# Designing a nanobody against elongation factor 1-beta

The target is elongation factor 1-beta from the TACK group.

Target sequence: MSKVLIRIRILPTETSVDLKELASRISTALKGIADVIRTVEEPIAFGLSALIVDLVMDEREGGTYDIEQTLSSVDGIGELDIVRVSLLSGA

Starting nanobody (numbered sequentially, as is the target): QVQLQESGGGLVQAGGSLRLSCAASGGTSDILFMAWFRQAPGKAREFAAGILVNSDYTDYEDSVKGRFTISRDNAKNTMYLQMNSLKPEDTAVYYCAAAKDIEDGRVRVIEEYDYWGKGTQVTVSS

Here is the predicted structure of the unmutated complex.
């Protein structure tokens, strides 16, 4: 079964959002769908940081759509972009 | 700054086993993927096995598949390579490597790896 590495960039709704707590909520929301393997806080400007989240899941149709739908209800996410999707070969 | 230190190399008879360790220290939260590369005398350094950090994803080159097992202890920030059924062709310097990012799933590409250990010698006698 092929694995897919997905990188997403998340902008919080406001600068007061605790990104560590946001990362925890994201990981909880994705249980059973994808494994969160790394989170990084990326400074943008003026006290604003993005949260970069690396995910691994089984390759399947609609996988990125499922990620977006699942995370749409997570409090504190202002914008969510799929930055990269990479196939990991187990062969 | 990430630092990688290999250990566990040595001389072993064909058919024997060795376990290599790679201890990682210094800012290891940036590491996404770790791997063992090996360099036989007179040859290029080549991918042997790799593991995705915080995941069960592993990758093996064909000549070691079924004989080598890569694993990681997240609490110790240490990667292991269990090498069984060793052959004289496995004689090489084994290098631990770590990557902050892997573009387009290029887990076997040596240029993707940012940090390297000094290597540990494995010699398999016939």
């Amino acid at each position: 079964m092929s694995k897919v590495l997905i990188r997403i960039r998340i902008l919080p709704t406001e600068t007061s959002v605790d990104l560590k707590e946001l990362a925890s909520r994201i990981s909880t929301a994705l249980k059973g769908i994808a494994d969160v393997i790394r989170t990084v806080e990326e400074p943008i400007a003026f006290g604003l940081s993005a949260l970069i989240v690396d995910l691994v899941m089984d390759e399947r149709e609609g996988g990125t759509y499922d990620i977006e739908q699942t995370l749409s209800s997570v409090d504190g996410i202002g914008e969510l972009d799929i930055v990269r999707v990479s196939l990991l070969s187990g062969a | 700054q990430v630092q990688l230190q290999e250990s566990g190399g040595g001389l072993v008879q064909a058919g024997g086993s060795l376990r290599l360790s790679c201890a990682a220290s210094g800012g290891t939260s940036d590491i996404l993927f770790m791997a063992w590369f090996r360099q036989a005398p007179g040859k290029a350094r080549e991918f042997a096995a790799g593991i995705l950090v915080n995941s069960d994803y592993t990758d093996y080159e064909d000549s070691v598949k079924g004989r080598f097992t890569i694993s990681r202890d997240n609490a110790k920030n240490t990667m292991y390579l269990q090498m069984n059924s060793l052959k004289p062709e496995d004689t090489a310097v084994y290098y631990c490597a770590a990557a902050k990012d892997i573009e387009d799933g290029r887990v076997r590409v040596i240029e993707e790896y940012d940090y390297w250990g000094k290597g540990t010698q494995v010699t398999v006698s016939s």

All structures and binding outcomes here came from computational prediction, and none was measured experimentally.

## 1. V107T/V109P

The CDR3 mutations V107T/V109P ranked higher than the starting nanobody and were carried forward. Binder V107 had only grazed target L88, whereas T107 hydrogen-bonded to the backbone of target S89 through both its backbone and its side chain. P109 came lightly against target A91, and binder R108 gained a hydrogen bond to the backbone of target G90.

Threonine resembles valine in shape but offers a hydroxyl, which may suit the exposed backbone of the target's C-terminal tail. Proline may have steadied the loop, though the two contributions could not be separated.

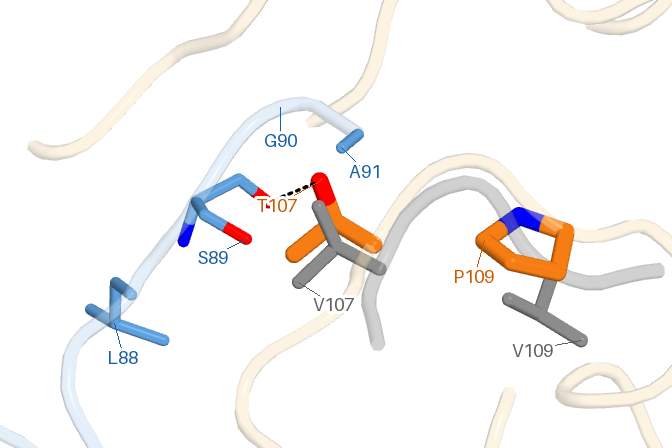
V107T/V109P beside target L88, S89, G90 and A91, with old side chains in gray, new ones in orange and target residues in blue. In every panel, a dashed line is a polar contact in that particular model; the text follows the consensus of the predictions, so the two can differ.

## 2. L52Q/I102V

With L52Q/I102V, the candidate ranked far lower than the best design so far, and the model could not place it reliably. L52 in CDR2 had rested against target I37 and V56, and I102 in CDR3 against target L5. Making one polar and shortening the other probably weakened the cover over these hydrophobic strand residues.

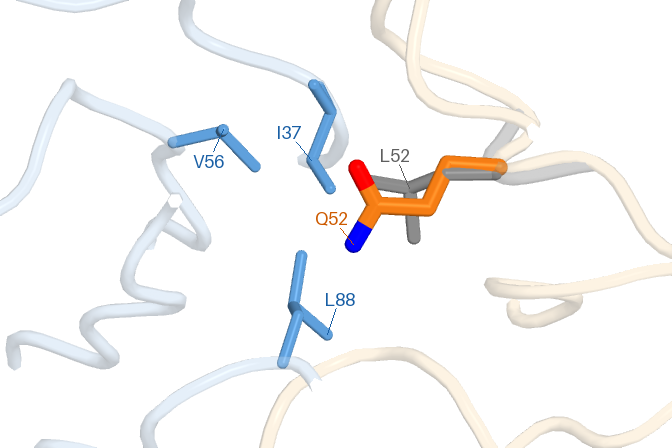
L52Q laid onto the earlier pose, with target I37, V56 and L88.

## 3. E103P

E103P, in CDR3, ranked higher and was kept. The glutamate had lain against target R84 and formed a salt bridge with it. Proline gave up both contacts but preserved the backbone hydrogen bond to target S86. Its ring restricts the backbone, so it may have held the loop in a useful shape. That salt bridge was evidently dispensable, perhaps because binder D101 already paired with R84.

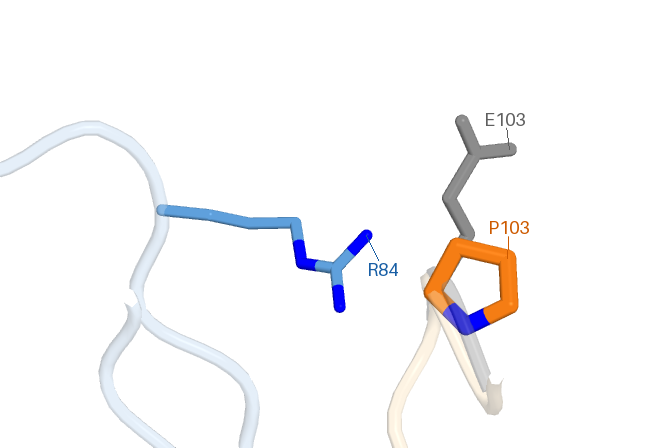
E103P next to target R84.

## 4. G105Y

Changing CDR3 with G105Y gave a far lower rank. The tyrosine settled against target L87 and S89, but the glycine's backbone hydrogen bond with S89 disappeared. In CDR2, L52 also lost target V56 and Y57 lost target K3. The bulky ring may have shifted the nanobody, gaining local contact at the expense of the wider fit.

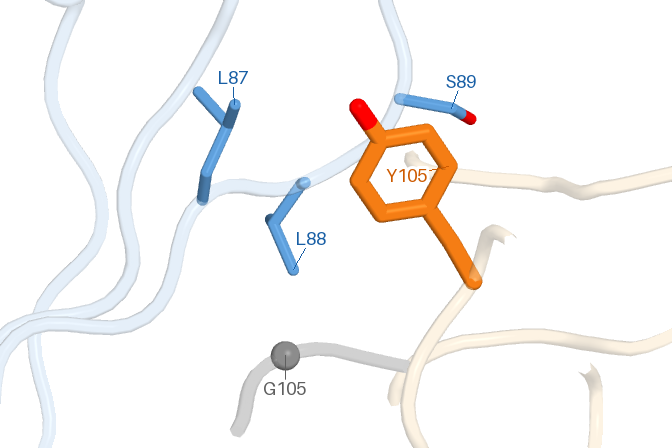
G105Y with target L87, L88 and S89, the old binder laid onto the new pose.

## 5. L52F/D101Q

L52F/D101Q ranked far lower than the best design so far and yielded no trustworthy complex. D101 in CDR3 had formed salt bridges with target R7 and R84, which neutral glutamine cannot do. Phenylalanine kept binder position 52 hydrophobic, but may have fitted poorly against target I37 and V56. Either mutation could have been responsible.

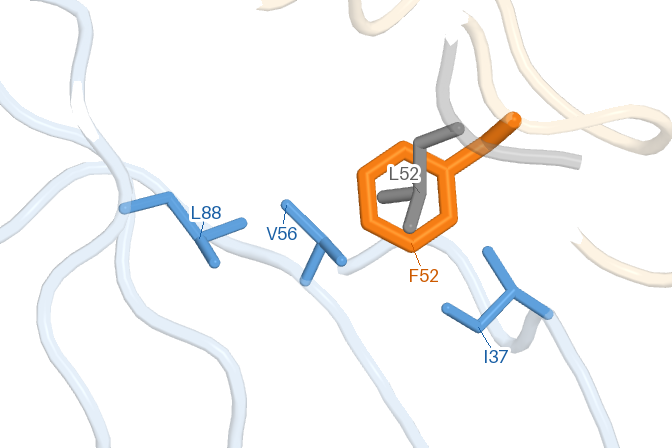
L52F near target I37, V56 and L88.

## 6. A99L/E112L

The CDR3 pair A99L/E112L ranked higher, becoming the best design so far. Neither position made lasting contact with the target before or after. Elsewhere, binder G105 and T107 lost their hydrogen bonds to target S89, while T107 paired backbone to backbone with target A91 and binder Y57 bonded to the backbone of target G90.

The contacts did not clearly explain the gain. The leucines may have acted indirectly, changing how CDR3 sat against the rest of the nanobody.

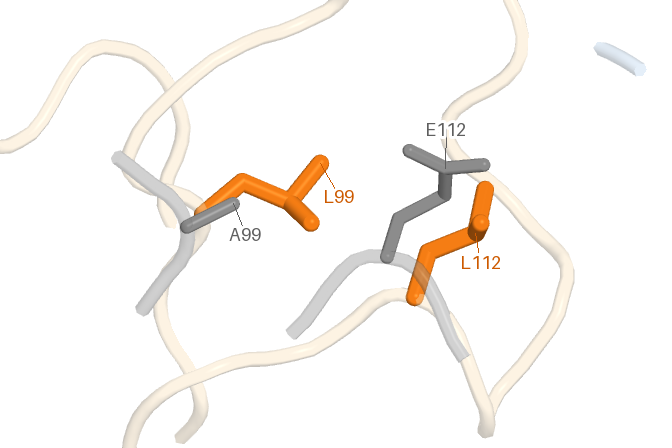
A99L/E112L, with no target residue close enough to be drawn.

## 7. L32V/R106K

L32V/R106K ranked lower and was set aside. L32 in CDR1 had spanned target I37 and R38, but the shorter valine reached only R38. In CDR3, the contact of R106 with target A91 gave way to a lysine that merely brushed S89 and A91.

Binder D101 gained a salt bridge to target R38, and G105 recovered its bond to S89. However, binder Y57, P103 and T107 lost their hydrogen bonds, suggesting that even these conservative substitutions loosened the fit.

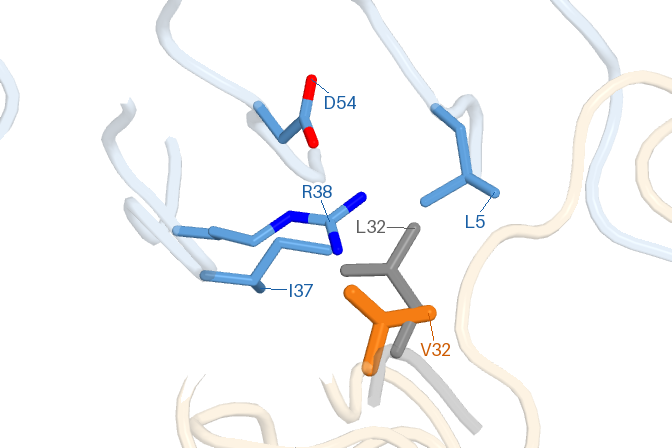
L32V among target L5, I37, R38 and D54.

## 8. I31L/D59N

After I31L/D59N, the rank was far lower and the binding mode uncertain. I31 in CDR1 had only skimmed target R38, as had D59 in CDR2 with target G90. Such slight contacts did not explain the drop, which may have involved loop shape or the lost negative charge.

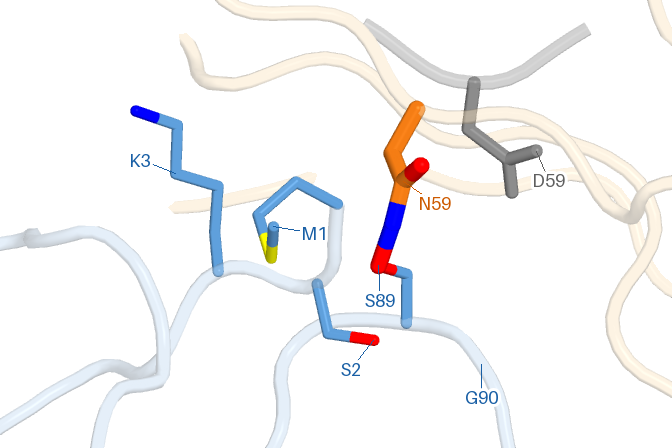
D59N near target M1, S2, K3, S89 and G90.

## 9. D56N/R106S

The candidate carrying D56N/R106S ranked far lower. D56 in CDR2 had formed a salt bridge with target K3 while sitting near the like-charged target D35. Asparagine removed that repulsion but also the salt bridge, leaving only a faint touch on K3. S106 no longer held target A91.

Binder L52 and I102 picked up target L5 and R7, respectively, and Y57 moved its hydrogen bond from target G90 to S89. I102 lost target L88, and T107 lost A91. Relieving the repulsion apparently did not make up for these losses.

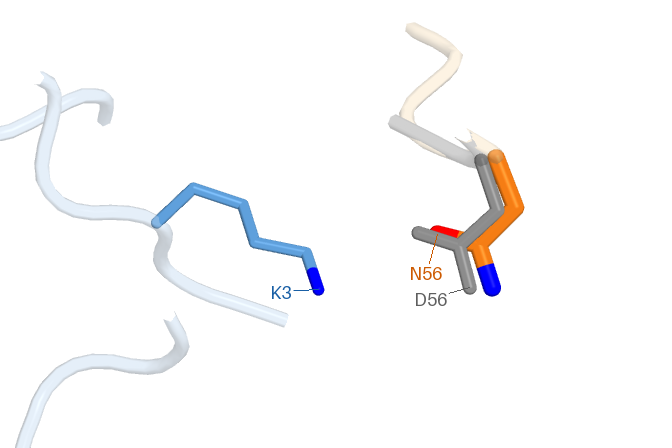
D56N beside target K3.

## 10. I102E

On its own, I102E ranked far lower, with no dependable placement on the target. This CDR3 isoleucine had nestled against target L5 and L88. Although target arginines lay nearby, its direct partners were hydrophobic, and burying a carboxylate against them would probably be costly.

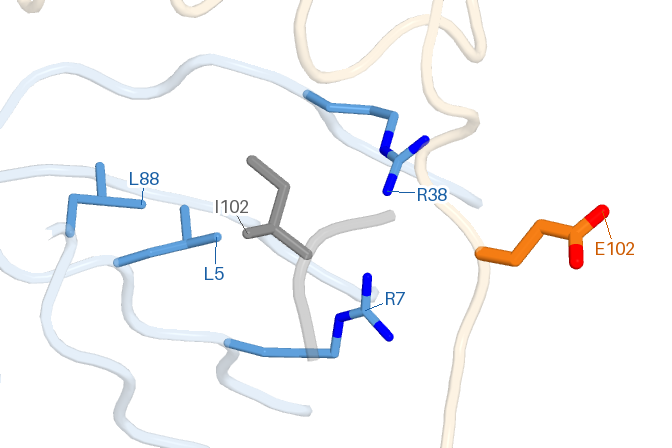
I102E laid onto the earlier pose, with target L5, R7, R38 and L88.

## 11. L52M/D59S

Two CDR2 mutations, L52M/D59S, together ranked far lower. The nanobody adopted a different pose, in which M52 lay against target L5 and I37 instead of I37 and V56. S59 glanced off target K3 and S89, where D59 had been near G90. Hydrophobicity alone may not suffice at binder position 52, although leucine was never replaced without a second mutation.

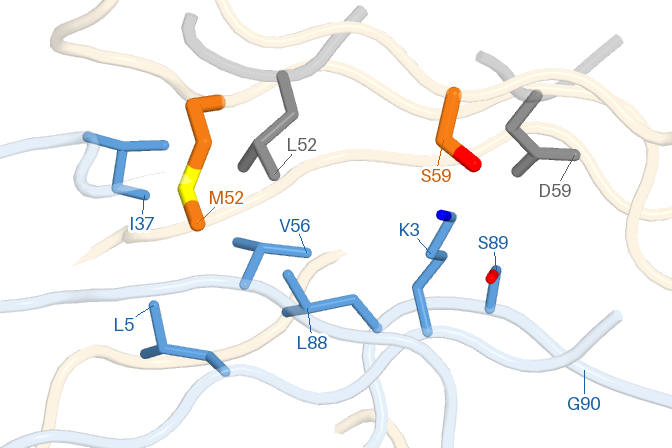
L52M/D59S with target K3, L5, I37, V56, L88, S89 and G90.

## 12. S29E/G105S

S29E/G105S fell far lower in rank, and its complex could not be modelled with confidence. S29 in CDR1 had been at the fringe of target R38, so a glutamate there might have offered a favorable charge pair. G105 had run lightly along target S86 through S89. Together with G105Y, this suggested that the loop needed glycine's small size or flexibility, though S29E may have contributed.

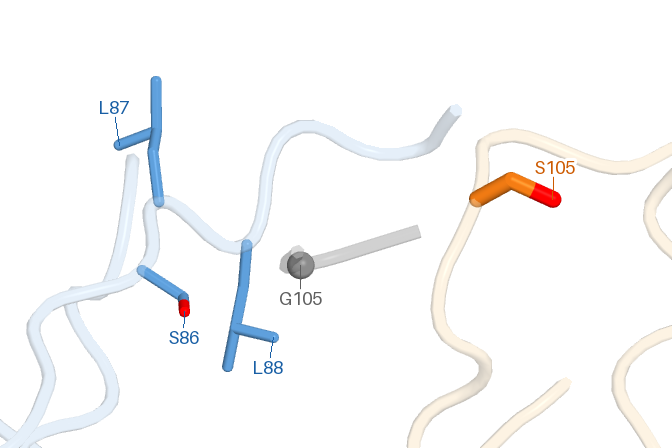
G105S laid onto the earlier pose, with target S86, L87 and L88.

## 13. S55T/D101S

Combining S55T with D101S produced a far lower rank. In CDR2, S55 had only brushed target D35, I37 and V56, and threonine made firmer contact with I37. S101, however, lost the aspartate's salt bridges to target R7 and R84 and formed nothing steady in their place. As with D101Q, the missing charge was a plausible cause, but it was not tested alone.

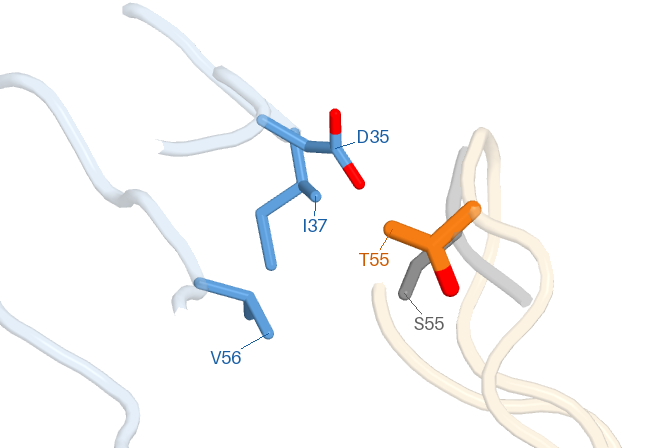
S55T beside target D35, I37 and V56.

## 14. R106G/T107I

In CDR3, R106G/T107I ranked far lower than the best design so far. G106 gave up target A91 and only grazed L88, while I107 lost the backbone hydrogen bond to A91. Binder Y57 also let go of target G90, and D101 of target R84.

New contacts from binder F33 to target L5 and L88, and from I102 to R7, did not compensate. Adjacent glycine and isoleucine substitutions may have reshaped the segment that held the target's tail.

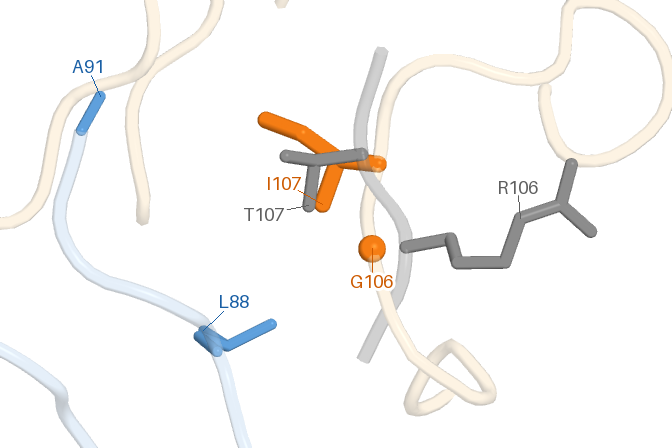
R106G/T107I near target L88 and A91.

## 15. S55L/D59N

The CDR2 pair S55L/D59N ranked far lower and left the nanobody's position unresolved. Leucine may have crowded target D35, I37 and V56, which serine had only just reached. Yet D59N, near target G90, had appeared in another far lower candidate, so S55L could not be singled out.

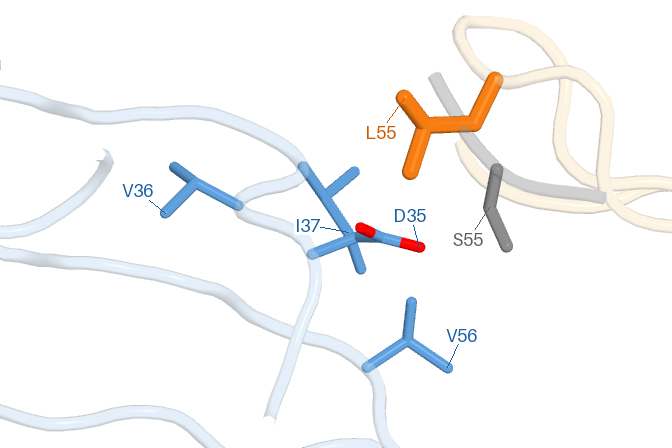
S55L with target D35, V36, I37 and V56.

## 16. L32E

The single CDR1 mutation L32E ranked far lower. Glutamate still lay against target I37 and R38, but it also pressed against the negatively charged target D54. Binder K100 lost its backbone hydrogen bond to R38, and P103 its bond to target S86, although S55 gained one to target D35. Repulsion from D54 and poorer hydrophobic cover of I37 probably outweighed any attraction to R38.

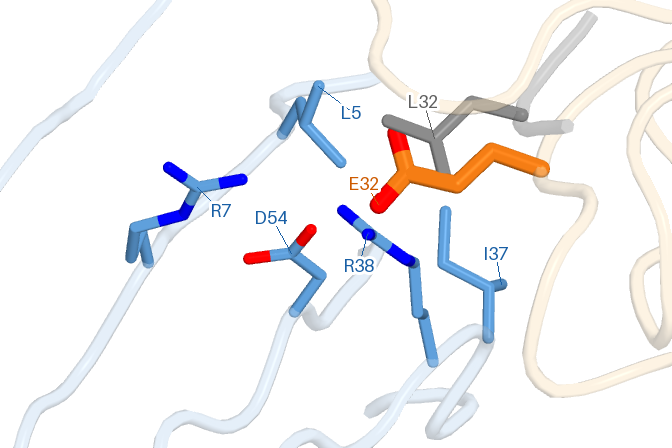
L32E among target L5, R7, I37, R38 and D54.

## 17. L32T/Y57E

L32T/Y57E ranked far lower than the best design so far. T32 retained contact with target I37 and R38. In CDR2, Y57 had lain against target K3 and L88 and hydrogen-bonded to G90, whereas glutamate kept only K3.

Binder G105 regained its bond to target S89, but N54 lost its hydrogen bond to target I37, D56 its salt bridge to K3, and I102 its contact with L88. Tyrosine's ring and hydroxyl probably served this site better than an added charge, though L32T may have shared the cost.

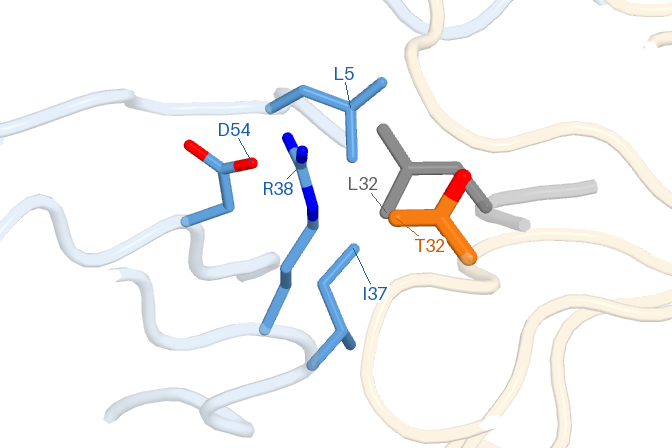
L32T with target L5, I37, R38 and D54.

## What this target wants from a binder

The best design overall carried A99L/E103P/V107T/V109P/E112L. It ranked far higher than the starting nanobody, and its interface was predicted with confidence.

Final sequence: QVQLQESGGGLVQAGGSLRLSCAASGGTSDILFMAWFRQAPGKAREFAAGILVNSDYTDYEDSVKGRFTISRDNAKNTMYLQMNSLKPEDTAVYYCAALKDIPDGRTRPIELYDYWGKGTQVTVSS

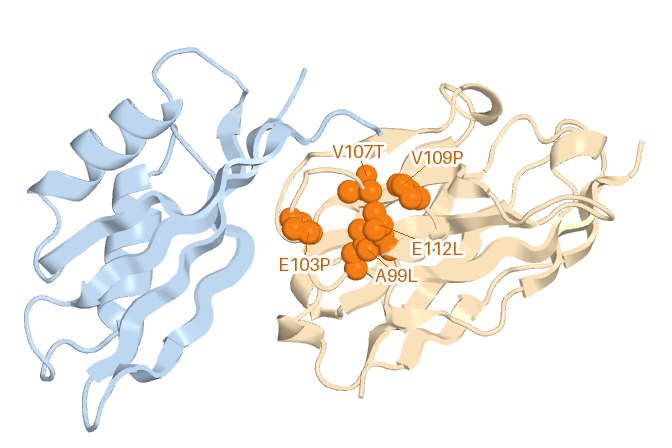
The final complex, with the target in pale blue, the binder in pale orange and the side chains that differ from the start as orange spheres.

The predictions favored hydrophobic cover of the target's strands: binder L32 against I37 and R38, L52 against I37 and V56, I102 against L5 and L88, and aromatic Y57 against K3 and L88. Around this patch, they favored aspartates at binder 101, facing target R7 and R84, and at binder 56, facing K3. Support for L52, D56, Y57 and D101 came only from paired mutations.

Backbone hydrogen bonds completed the modelled interface. Binder D30 and K100 used their backbones to hold target R38, as did P103 with S86, while N54 bonded to the backbone of I37. Binder Y57, T107 and R108 bonded to the backbone of the G90–A91 tail, with R106 resting against A91. The predictions also favored proline at binder 103 and, as pairs, T107 with P109 and L99 with L112, possibly in part for their effect on CDR3 shape.

The clearest things to avoid were glutamate at binder 32 or 102 and a bulky residue in place of G105. An opposite charge nearby or an extra local contact was not enough to improve predicted binding when the surrounding fit suffered.